User: The target is an HTH arsR-type domain-containing protein from Pseudomonadota.

Target sequence: MTSDNPFDHNGIDDVIHGRLRLGIMAYLTSVNPAVFGELKDKVGATDGNLSTHLRKLEEAGYVRIEKRFVGKRPQTRVFLTEEGRAGWLAWLDRMQALMRAAE

Starting antibody Fv, with heavy (HC) and light (LC) chains each numbered sequentially: VH: QVQLVQSGAEVKKPGASVKVSCRASGYTISKHRISWVRQAPGQGLEWMGWINIITGFIDYSQKLQGRVTMTTDTSTNTVYMELRTLQSDDTAVYYCARGGKGSSGSNSGRSLDVWGQGTTVTVSS VL: DVVMTQSPLSLPVTLGQPASISCRSSQSLVTSYGNTYLNWFQQGPGQSPRRLIYKVSNRASGVPDRFSGSGSGTDFTLKISRVEAEDVGVYYCMQSRFLKHTFGGGTKVEIK

Folding the sequences together gives this model.
């Protein structure tokens, strides 16, 4: 199996290449950190759905989650990590290679 | 049968470099992280760094930053670790170990589930 | 860096008896979503390390059920319910909560 084949699905980062996780990663490239509520609204997710996918991204090392208080209210912030930015760029490069091969 | 097979023992003089290979069989390295861990004679395990092969991201231990380079050759399913400016206290067995992809799936992406047999590097004048 | 402290450094045991190894981290190993990234490895004489336990209490494939892990936050324990001759070696804890992983100093298990 060769990673040079742009049609080889094994070269695609399946942590990033999820429908919701793509949106999360894309938003974080321009809004870093993002507050949980902002992210939820942008990607159109429920609280539980967003939490599930953020946990997958955190486990992969692509985001870091920080909980804090703003006054008496809890706030959850999501940071794109250096590895996460690298993963996004690698995924983008892979998609561009696939599009060029498909013409 | 997943295996990591490392290159053979090396004897080096101080100031030289060593490049150890770690060849995977039974899986494609592009799906996992690879960590390098060393063990000086009679000592414990010391983490050296890891590479995420999909993203190209690398993180080195602070102690070794600037002296260590990790690279891959996906065409041969191989990862390399190069340690430069060797000193006698770099004498150790060097292991590669497979990490997961970092997802919360079955293989626990933050653990070292498969280890190579080790490569002894001796640095002596 | 996260410091991992194991005790005891040397643990002579009698065959068939239980053994217990402690590991303490200088920082909590629990993430925001409640996962705890504490691992245990076993290294027999002259051998490569092998994984025993991941995420505190999950046994790796092929690891006998006499090995169990427990703990929370910063304090963790590996237990061997009935020590066998093949259990001789050095045991290491490792945190993987943070990208720069760190190992404990090791606990040498010997049959007395």

Advisor: All structures and binding outcomes here are computed predictions, not measurements.

User: The first step combines HC R33K and HC F57S. Arg33 forms a salt bridge with target Glu83 and hydrogen-bonds to the Ala60 backbone, while Phe57 rests on target Glu82, Glu83 and Ala86. Summarise the binding consequence.

Advisor: Reduced binding is predicted, with no reliable pose. Lysine keeps the charge but lacks arginine's branched hydrogen-bonding tip, and serine gives up the ring. Either could be responsible.

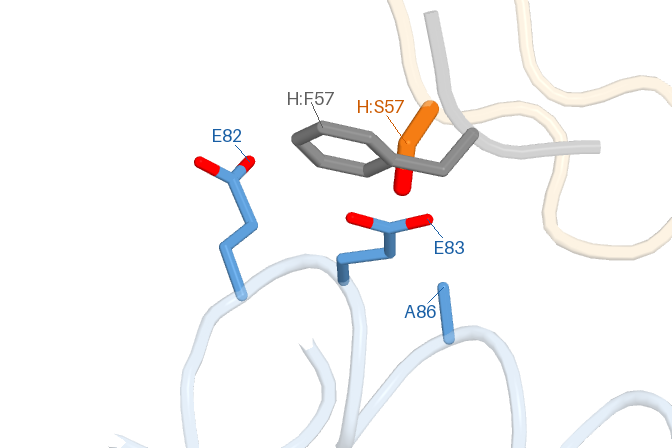
HC F57S beside target Glu82, Glu83 and Ala86, with the old side chain gray, the new one orange and the target blue. Here and below, any dashes link polar atoms that lie close in one sampled model; only those that persist from model to model count as bonds in the text.

User: What's the verdict on HC F57Y, at that same helical patch?

Advisor: Indifferent: no real predicted change. Tyrosine keeps the packing and hydrogen-bonds to target Glu82, while HC Arg110 stops leaning on target Glu59. The ring probably matters more than the hydroxyl. Phenylalanine stays.

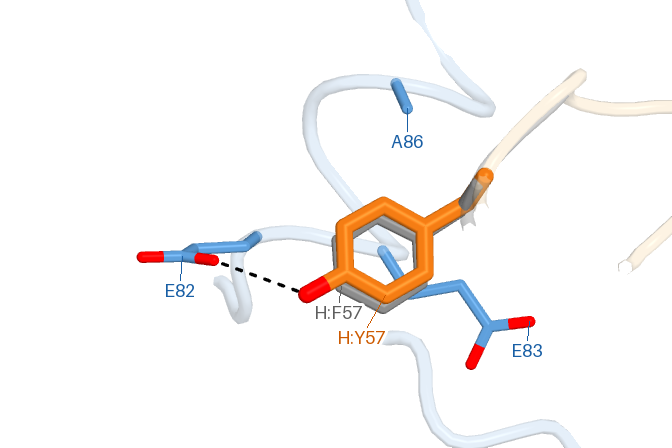
HC F57Y with target Glu82, Glu83 and Ala86.

User: HC Thr28 grazes target Met1, and LC Tyr37 lies against target Glu59. Would HC T28S with LC Y37G be a gain or a loss?

Advisor: A predicted loss, with uncertain placement. Removing an entire ring seems the likelier cause, though the replacements aren't separated.

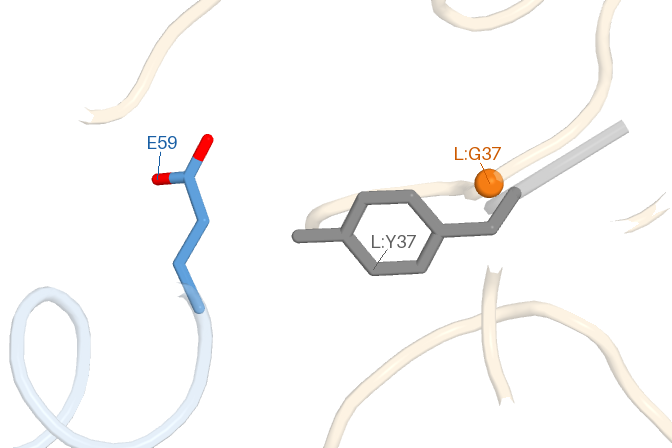
LC Y37G with target Glu59.

User: Summarise the consequence of HC F57L, replacing the ring over target Glu82, Glu83 and Ala86.

Advisor: Reduced binding is predicted, and no convincing pose emerges. Leucine is hydrophobic too, so this patch seems to need a broad aromatic face.

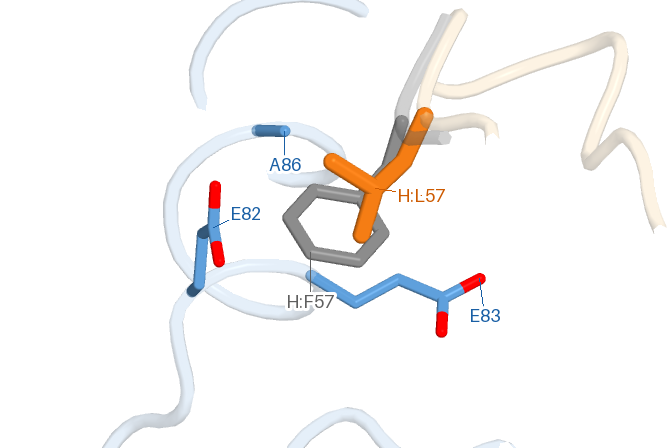
HC F57L with target Glu82, Glu83 and Ala86.

User: What's the verdict on HC R33I with LC K55R? Arg33 links target Ala60 and Glu83, and Lys55 only brushes target Glu59.

Advisor: Unfavorable: weaker predicted binding, without a dependable pose. Isoleucine can make neither of arginine's polar bonds, which makes it the main suspect.

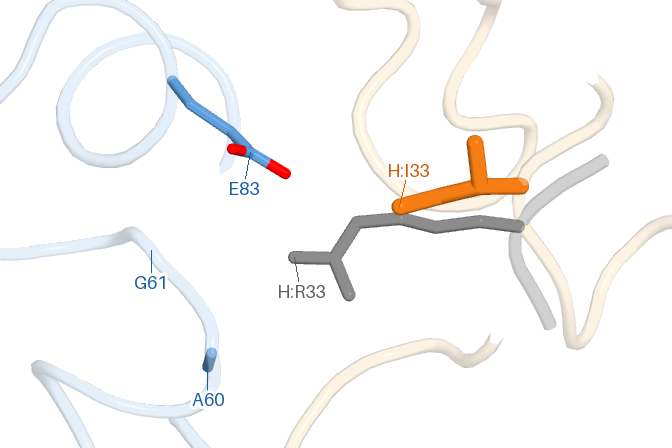
HC R33I with target Ala60, Gly61 and Glu83.

User: Would LC K55R with HC T55N be a gain or a loss? Thr55 sits against target Tyr62, Ala86 and Gly87.

Advisor: Neither, as modelled, so neither is kept. Asparagine retains Ala86 and Gly87 but leaves Tyr62, LC Arg55 finds no lasting partner, and HC Lys101 loses its salt bridge to target Asp14. That K55R is tolerated here further implicates R33I.

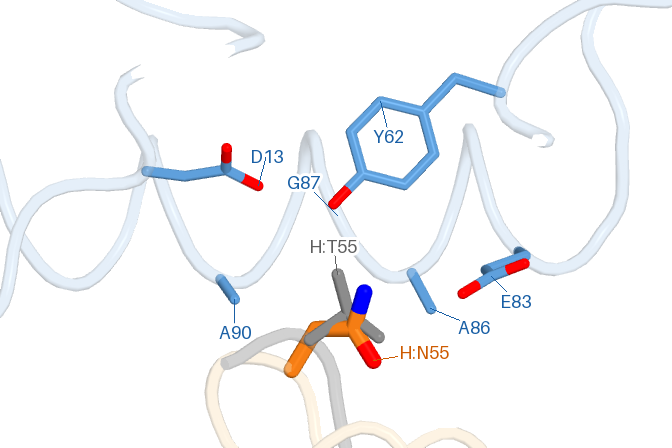
HC T55N with target Tyr62, Ala86, Gly87 and their neighbors.

User: Summarise the consequence of HC R33N with HC G102N. Arg33 bonds to target Ala60 and Glu83, and Gly102 skims target Lys56, Glu59 and Ala60.

Advisor: Reduced binding is expected, with the pose unresolved. Asparagine at 33 is short and neutral, so it can't supply the salt bridge. The effect of Asn102 is unknown.

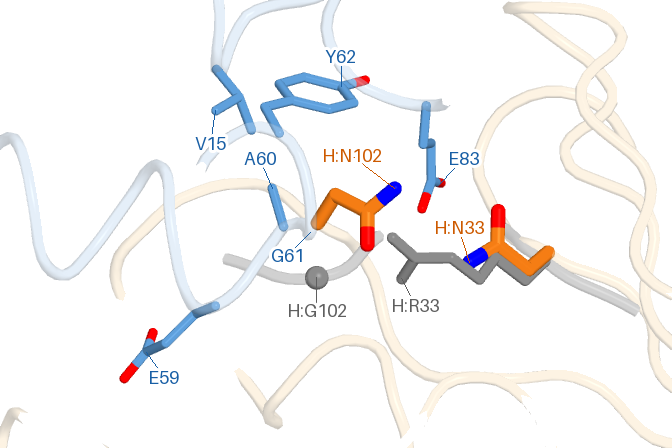
HC G102N and R33N with target Glu59, Ala60, Tyr62, Glu83 and their neighbors.

User: What's the verdict on HC T28R with HC I54T? Thr28 is near target Met1, and Ile54 contacts target Asp13.

Advisor: Indifferent: predicted binding is about the same. Arg28 makes no stable contact, and Thr54 still meets Asp13, so a smaller branched residue apparently suffices. Neither is carried forward.

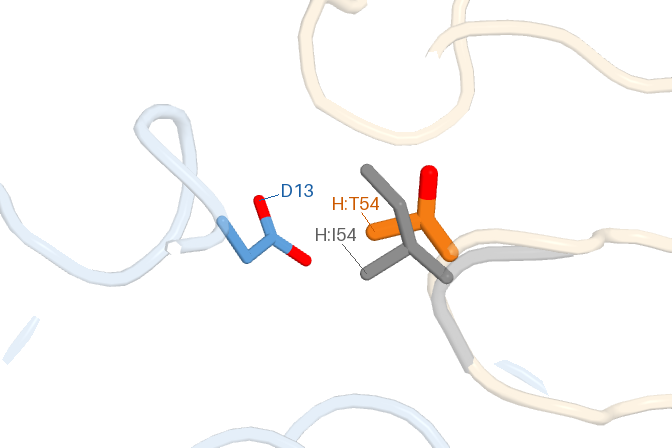
HC I54T with target Asp13.

User: Would HC T55Q with HC S104A be a gain or a loss? Thr55 touches target Tyr62, Ala86 and Gly87, while Ser104 grazes target Lys56 and Glu59.

Advisor: A predicted loss, with no trustworthy pose. Glutamine may be too long to sit so close to the helix, though losing serine's hydroxyl could also matter.

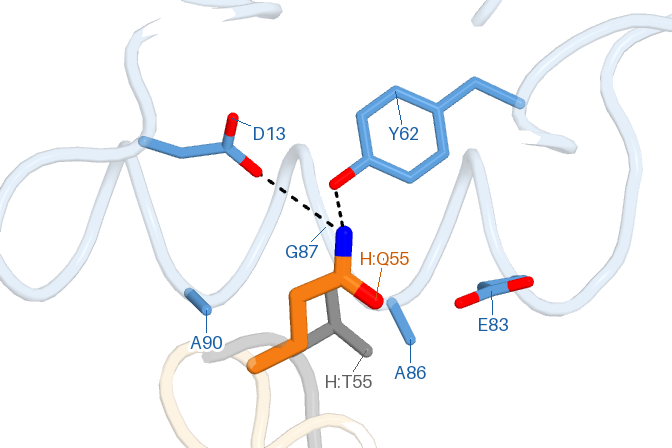
HC T55Q with target Tyr62, Ala86, Gly87 and their neighbors.

User: HC Trp50 rests on target Glu83. HC Arg110 lies against target Glu59 and hydrogen-bonds to the Glu58 and Glu59 backbones. Summarise the consequence of HC W50I with HC R110G.

Advisor: Enhanced binding is predicted, making this the best design so far. Neither new residue holds a steady contact, and both the HC Lys101 bridge to target Asp14 and the LC Tyr37 contact with Glu59 disappear. However, LC Ser32 now hydrogen-bonds to target Glu58 through its backbone and side chain. Shedding bulk may let the antibody settle differently, but neither replacement can be credited alone.

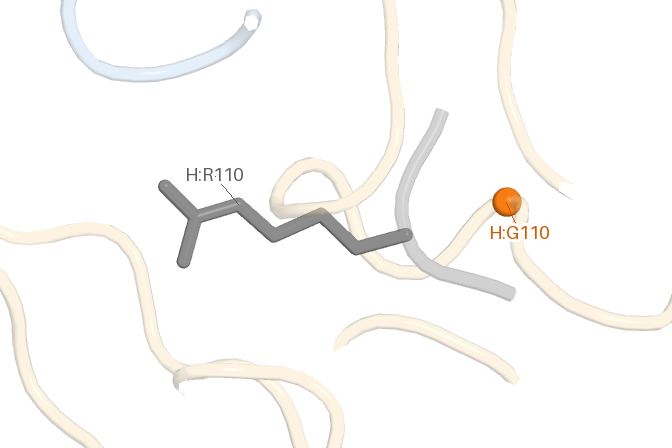
HC R110G, with the old binder laid onto the new pose and no target residue close enough to draw.

User: Building on that, what's the verdict on HC S30T? Ser30 only just reaches target Asn10.

Advisor: Favorable: stronger predicted binding, so it is kept. Thr30 hydrogen-bonds to the Asn10 backbone, HC Ile54 gains packing on target Ile12, and HC Asn52 on target Glu83. The added methyl may help orient the hydroxyl.

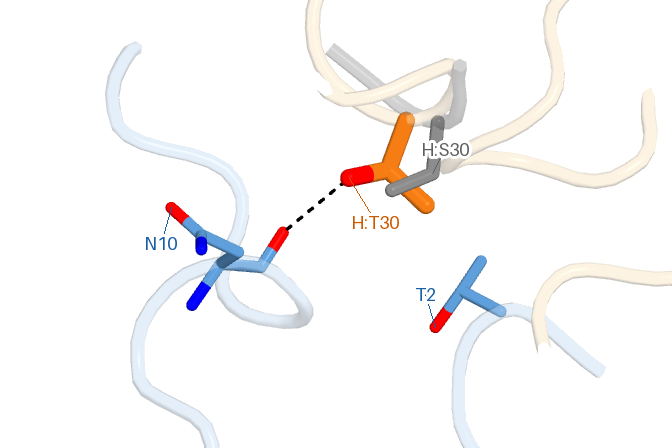
HC S30T with target Thr2 and Asn10.

User: Would HC T55N with HC F57I be a gain or a loss? Thr55 covers target Tyr62, Ala86 and Gly87, and Phe57 covers target Glu82, Glu83 and Ala86.

Advisor: A large predicted loss, with no settled pose. Asn55 is tolerated in an earlier design, so the missing ring is the likelier cause, as with leucine.

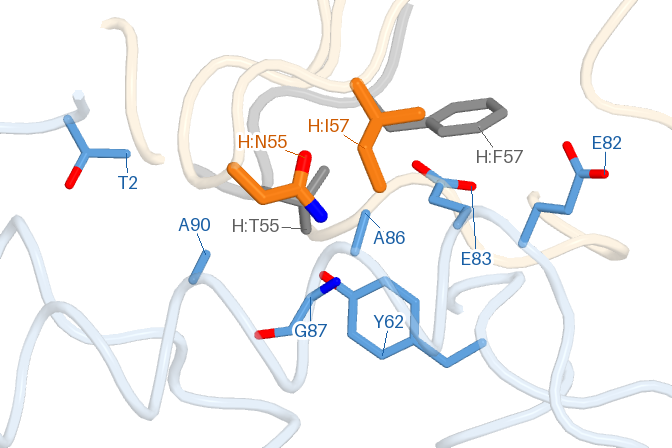
HC T55N and F57I, laid onto the earlier design's pose, with target Tyr62, Glu82, Glu83, Ala86 and their neighbors.

User: Summarise the consequence of HC G102V with HC S108N. Gly102 now only skims target Ala60, and Ser108 brushes target Glu59.

Advisor: Greatly enhanced binding is predicted, and both join the best design so far. Val102 packs against target Tyr62, while Asn108 remains marginal. HC Ser104 now nestles against target Asp14, hydrogen-bonding through its backbone and hydroxyl. Valine plausibly adds hydrophobic contact and steadies this glycine-rich loop, though its effect isn't isolated.

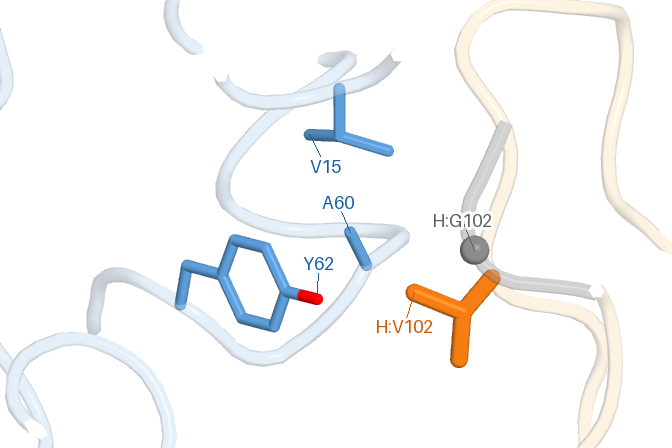
HC G102V with target Val15, Ala60 and Tyr62.

User: What's the verdict on LC Y33L? Tyr33 lies across target Leu54, Arg55 and Ile65, and its backbone bonds to target Glu58.

Advisor: Unfavorable: weaker predicted binding. Leucine touches Arg55 and Glu58 but misses Leu54 and Ile65, and the backbone bonds from LC 32 and 33 to Glu58 are gone. It probably lacks the reach to span this hydrophobic patch.

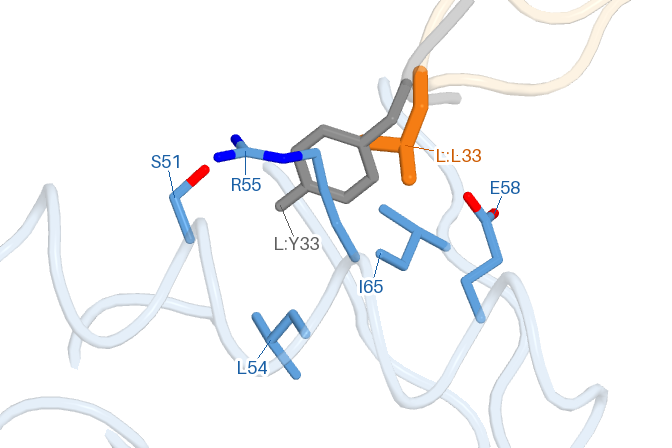
LC Y33L with target Ser51, Leu54, Arg55, Glu58 and Ile65.

User: Would HC V102G with HC N108T be a gain or a loss? Val102 rests on target Tyr62, and Asn108 grazes target Glu59.

Advisor: A large predicted loss. Glycine scarcely reaches target Val15 and Tyr62, Thr108 has no steady partner, and HC Ser104 lets go of target Asp14, although HC Ile54 picks up target Gly11. This supports valine organizing the loop, but position 108 changes too.

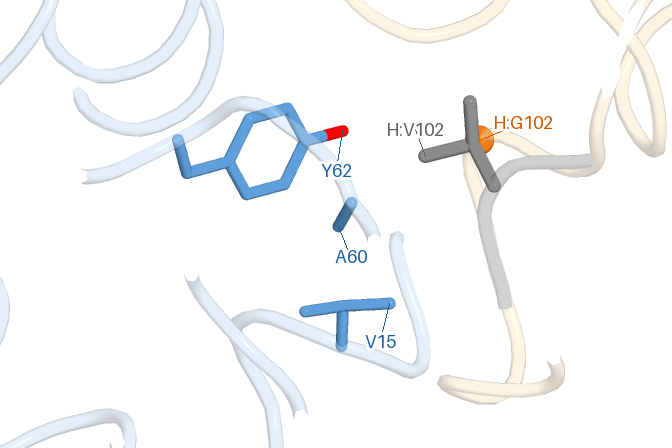
HC V102G with target Val15, Ala60 and Tyr62.

User: Summarise the consequence of HC S103P with LC T31K. Ser103 lightly touches target Asp14 and Val15, and Thr31 now barely meets target Glu58.

Advisor: Sharply reduced binding is predicted. Pro103 packs on target Asp13, and Lys31 lies against Glu58 and bonds to its backbone. Yet HC Thr30 loses target Asn10, HC Ile54 loses target Ile12, and HC Asn52 stops packing on target Glu83. Either replacement might shift the antibody, trading established contacts for new ones.

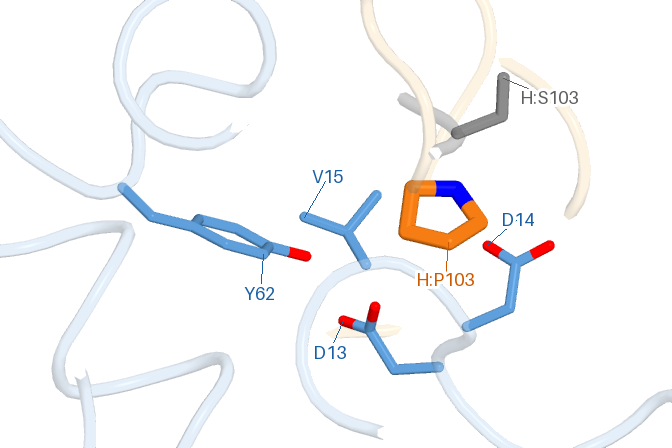
HC S103P with target Asp13, Asp14, Val15 and Tyr62.

User: What's the verdict on HC R33W, replacing the arginine bonded to target Ala60 and Glu83?

Advisor: Strongly unfavorable: much weaker predicted binding, with no credible pose. This lone replacement shows that the position matters. Bulky, neutral tryptophan presumably can't reproduce arginine's charge and geometry.

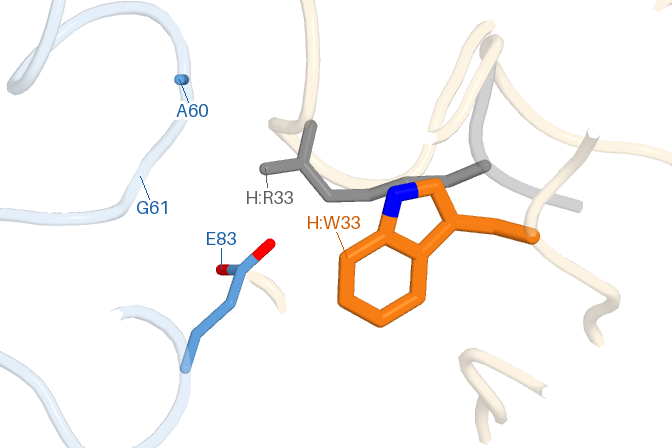
HC R33W with target Ala60, Gly61 and Glu83.

User: Would HC T55S with LC S32P be a gain or a loss? Thr55 contacts target Tyr62, Ala86 and Gly87. Ser32 bonds to target Glu58, and both packs on target Ile65 and bonds to its backbone.

Advisor: A large predicted loss. Ser55 keeps only Ala86, and Pro32 merely brushes Glu58. LC Tyr33 loses its Glu58 bond and Ile65 packing, and HC Ser104 loses a backbone bond to target Lys56. Proline has neither a hydroxyl nor a backbone NH to donate, which probably hurts, though threonine's missing methyl may contribute.

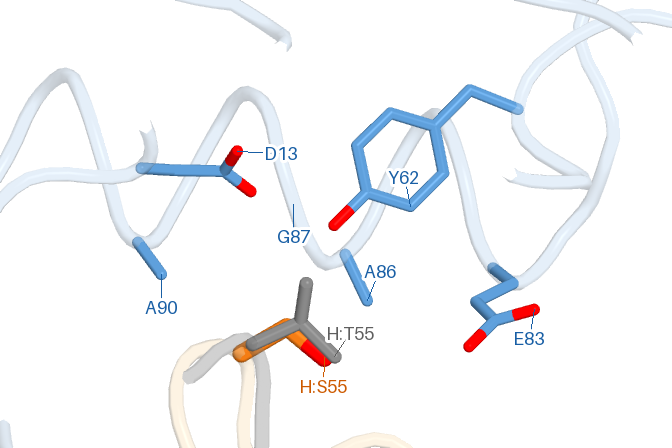
HC T55S with target Tyr62, Ala86, Gly87 and their neighbors.

User: Which design is best overall?

Advisor: The one carrying HC S30T, W50I, G102V, S108N and R110G. It is predicted to bind far better than the start, with moderate confidence in its interface.

Its sequence: VH: QVQLVQSGAEVKKPGASVKVSCRASGYTITKHRISWVRQAPGQGLEWMGIINIITGFIDYSQKLQGRVTMTTDTSTNTVYMELRTLQSDDTAVYYCARGGKVSSGSNNGGSLDVWGQGTTVTVSS VL: DVVMTQSPLSLPVTLGQPASISCRSSQSLVTSYGNTYLNWFQQGPGQSPRRLIYKVSNRASGVPDRFSGSGSGTDFTLKISRVEAEDVGVYYCMQSRFLKHTFGGGTKVEIK

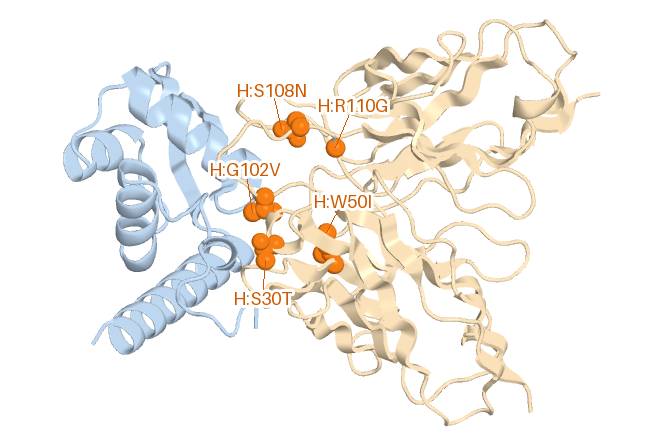
The final complex, with the target pale blue, the binder pale orange and the changed side chains as orange spheres.

User: What does this target want from a binder?

Advisor: The predictions favor arginine at HC 33, linking target Glu83 and the Ala60 backbone, and an aromatic ring at HC 57 over the Glu82 to Ala86 patch. They favor compact side chains against target Tyr62, namely HC Thr55 and Val102, and small hydrogen-bond donors elsewhere: HC Thr30 at target Asn10, HC Ser104 at target Asp14, and LC Ser32 at target Glu58 and Ile65. Beside that serine, LC 33 does better with a ring spanning target Leu54, Arg55 and Ile65. Smaller residues at HC 50 and 110 are favored as a pair.

They disfavor replacing HC Arg33 or putting aliphatic residues at HC 57 or LC 33. On evidence from paired replacements only, they also disfavor glycine at HC 102 or LC 37, glutamine at HC 55, and proline at HC 103 or LC 32.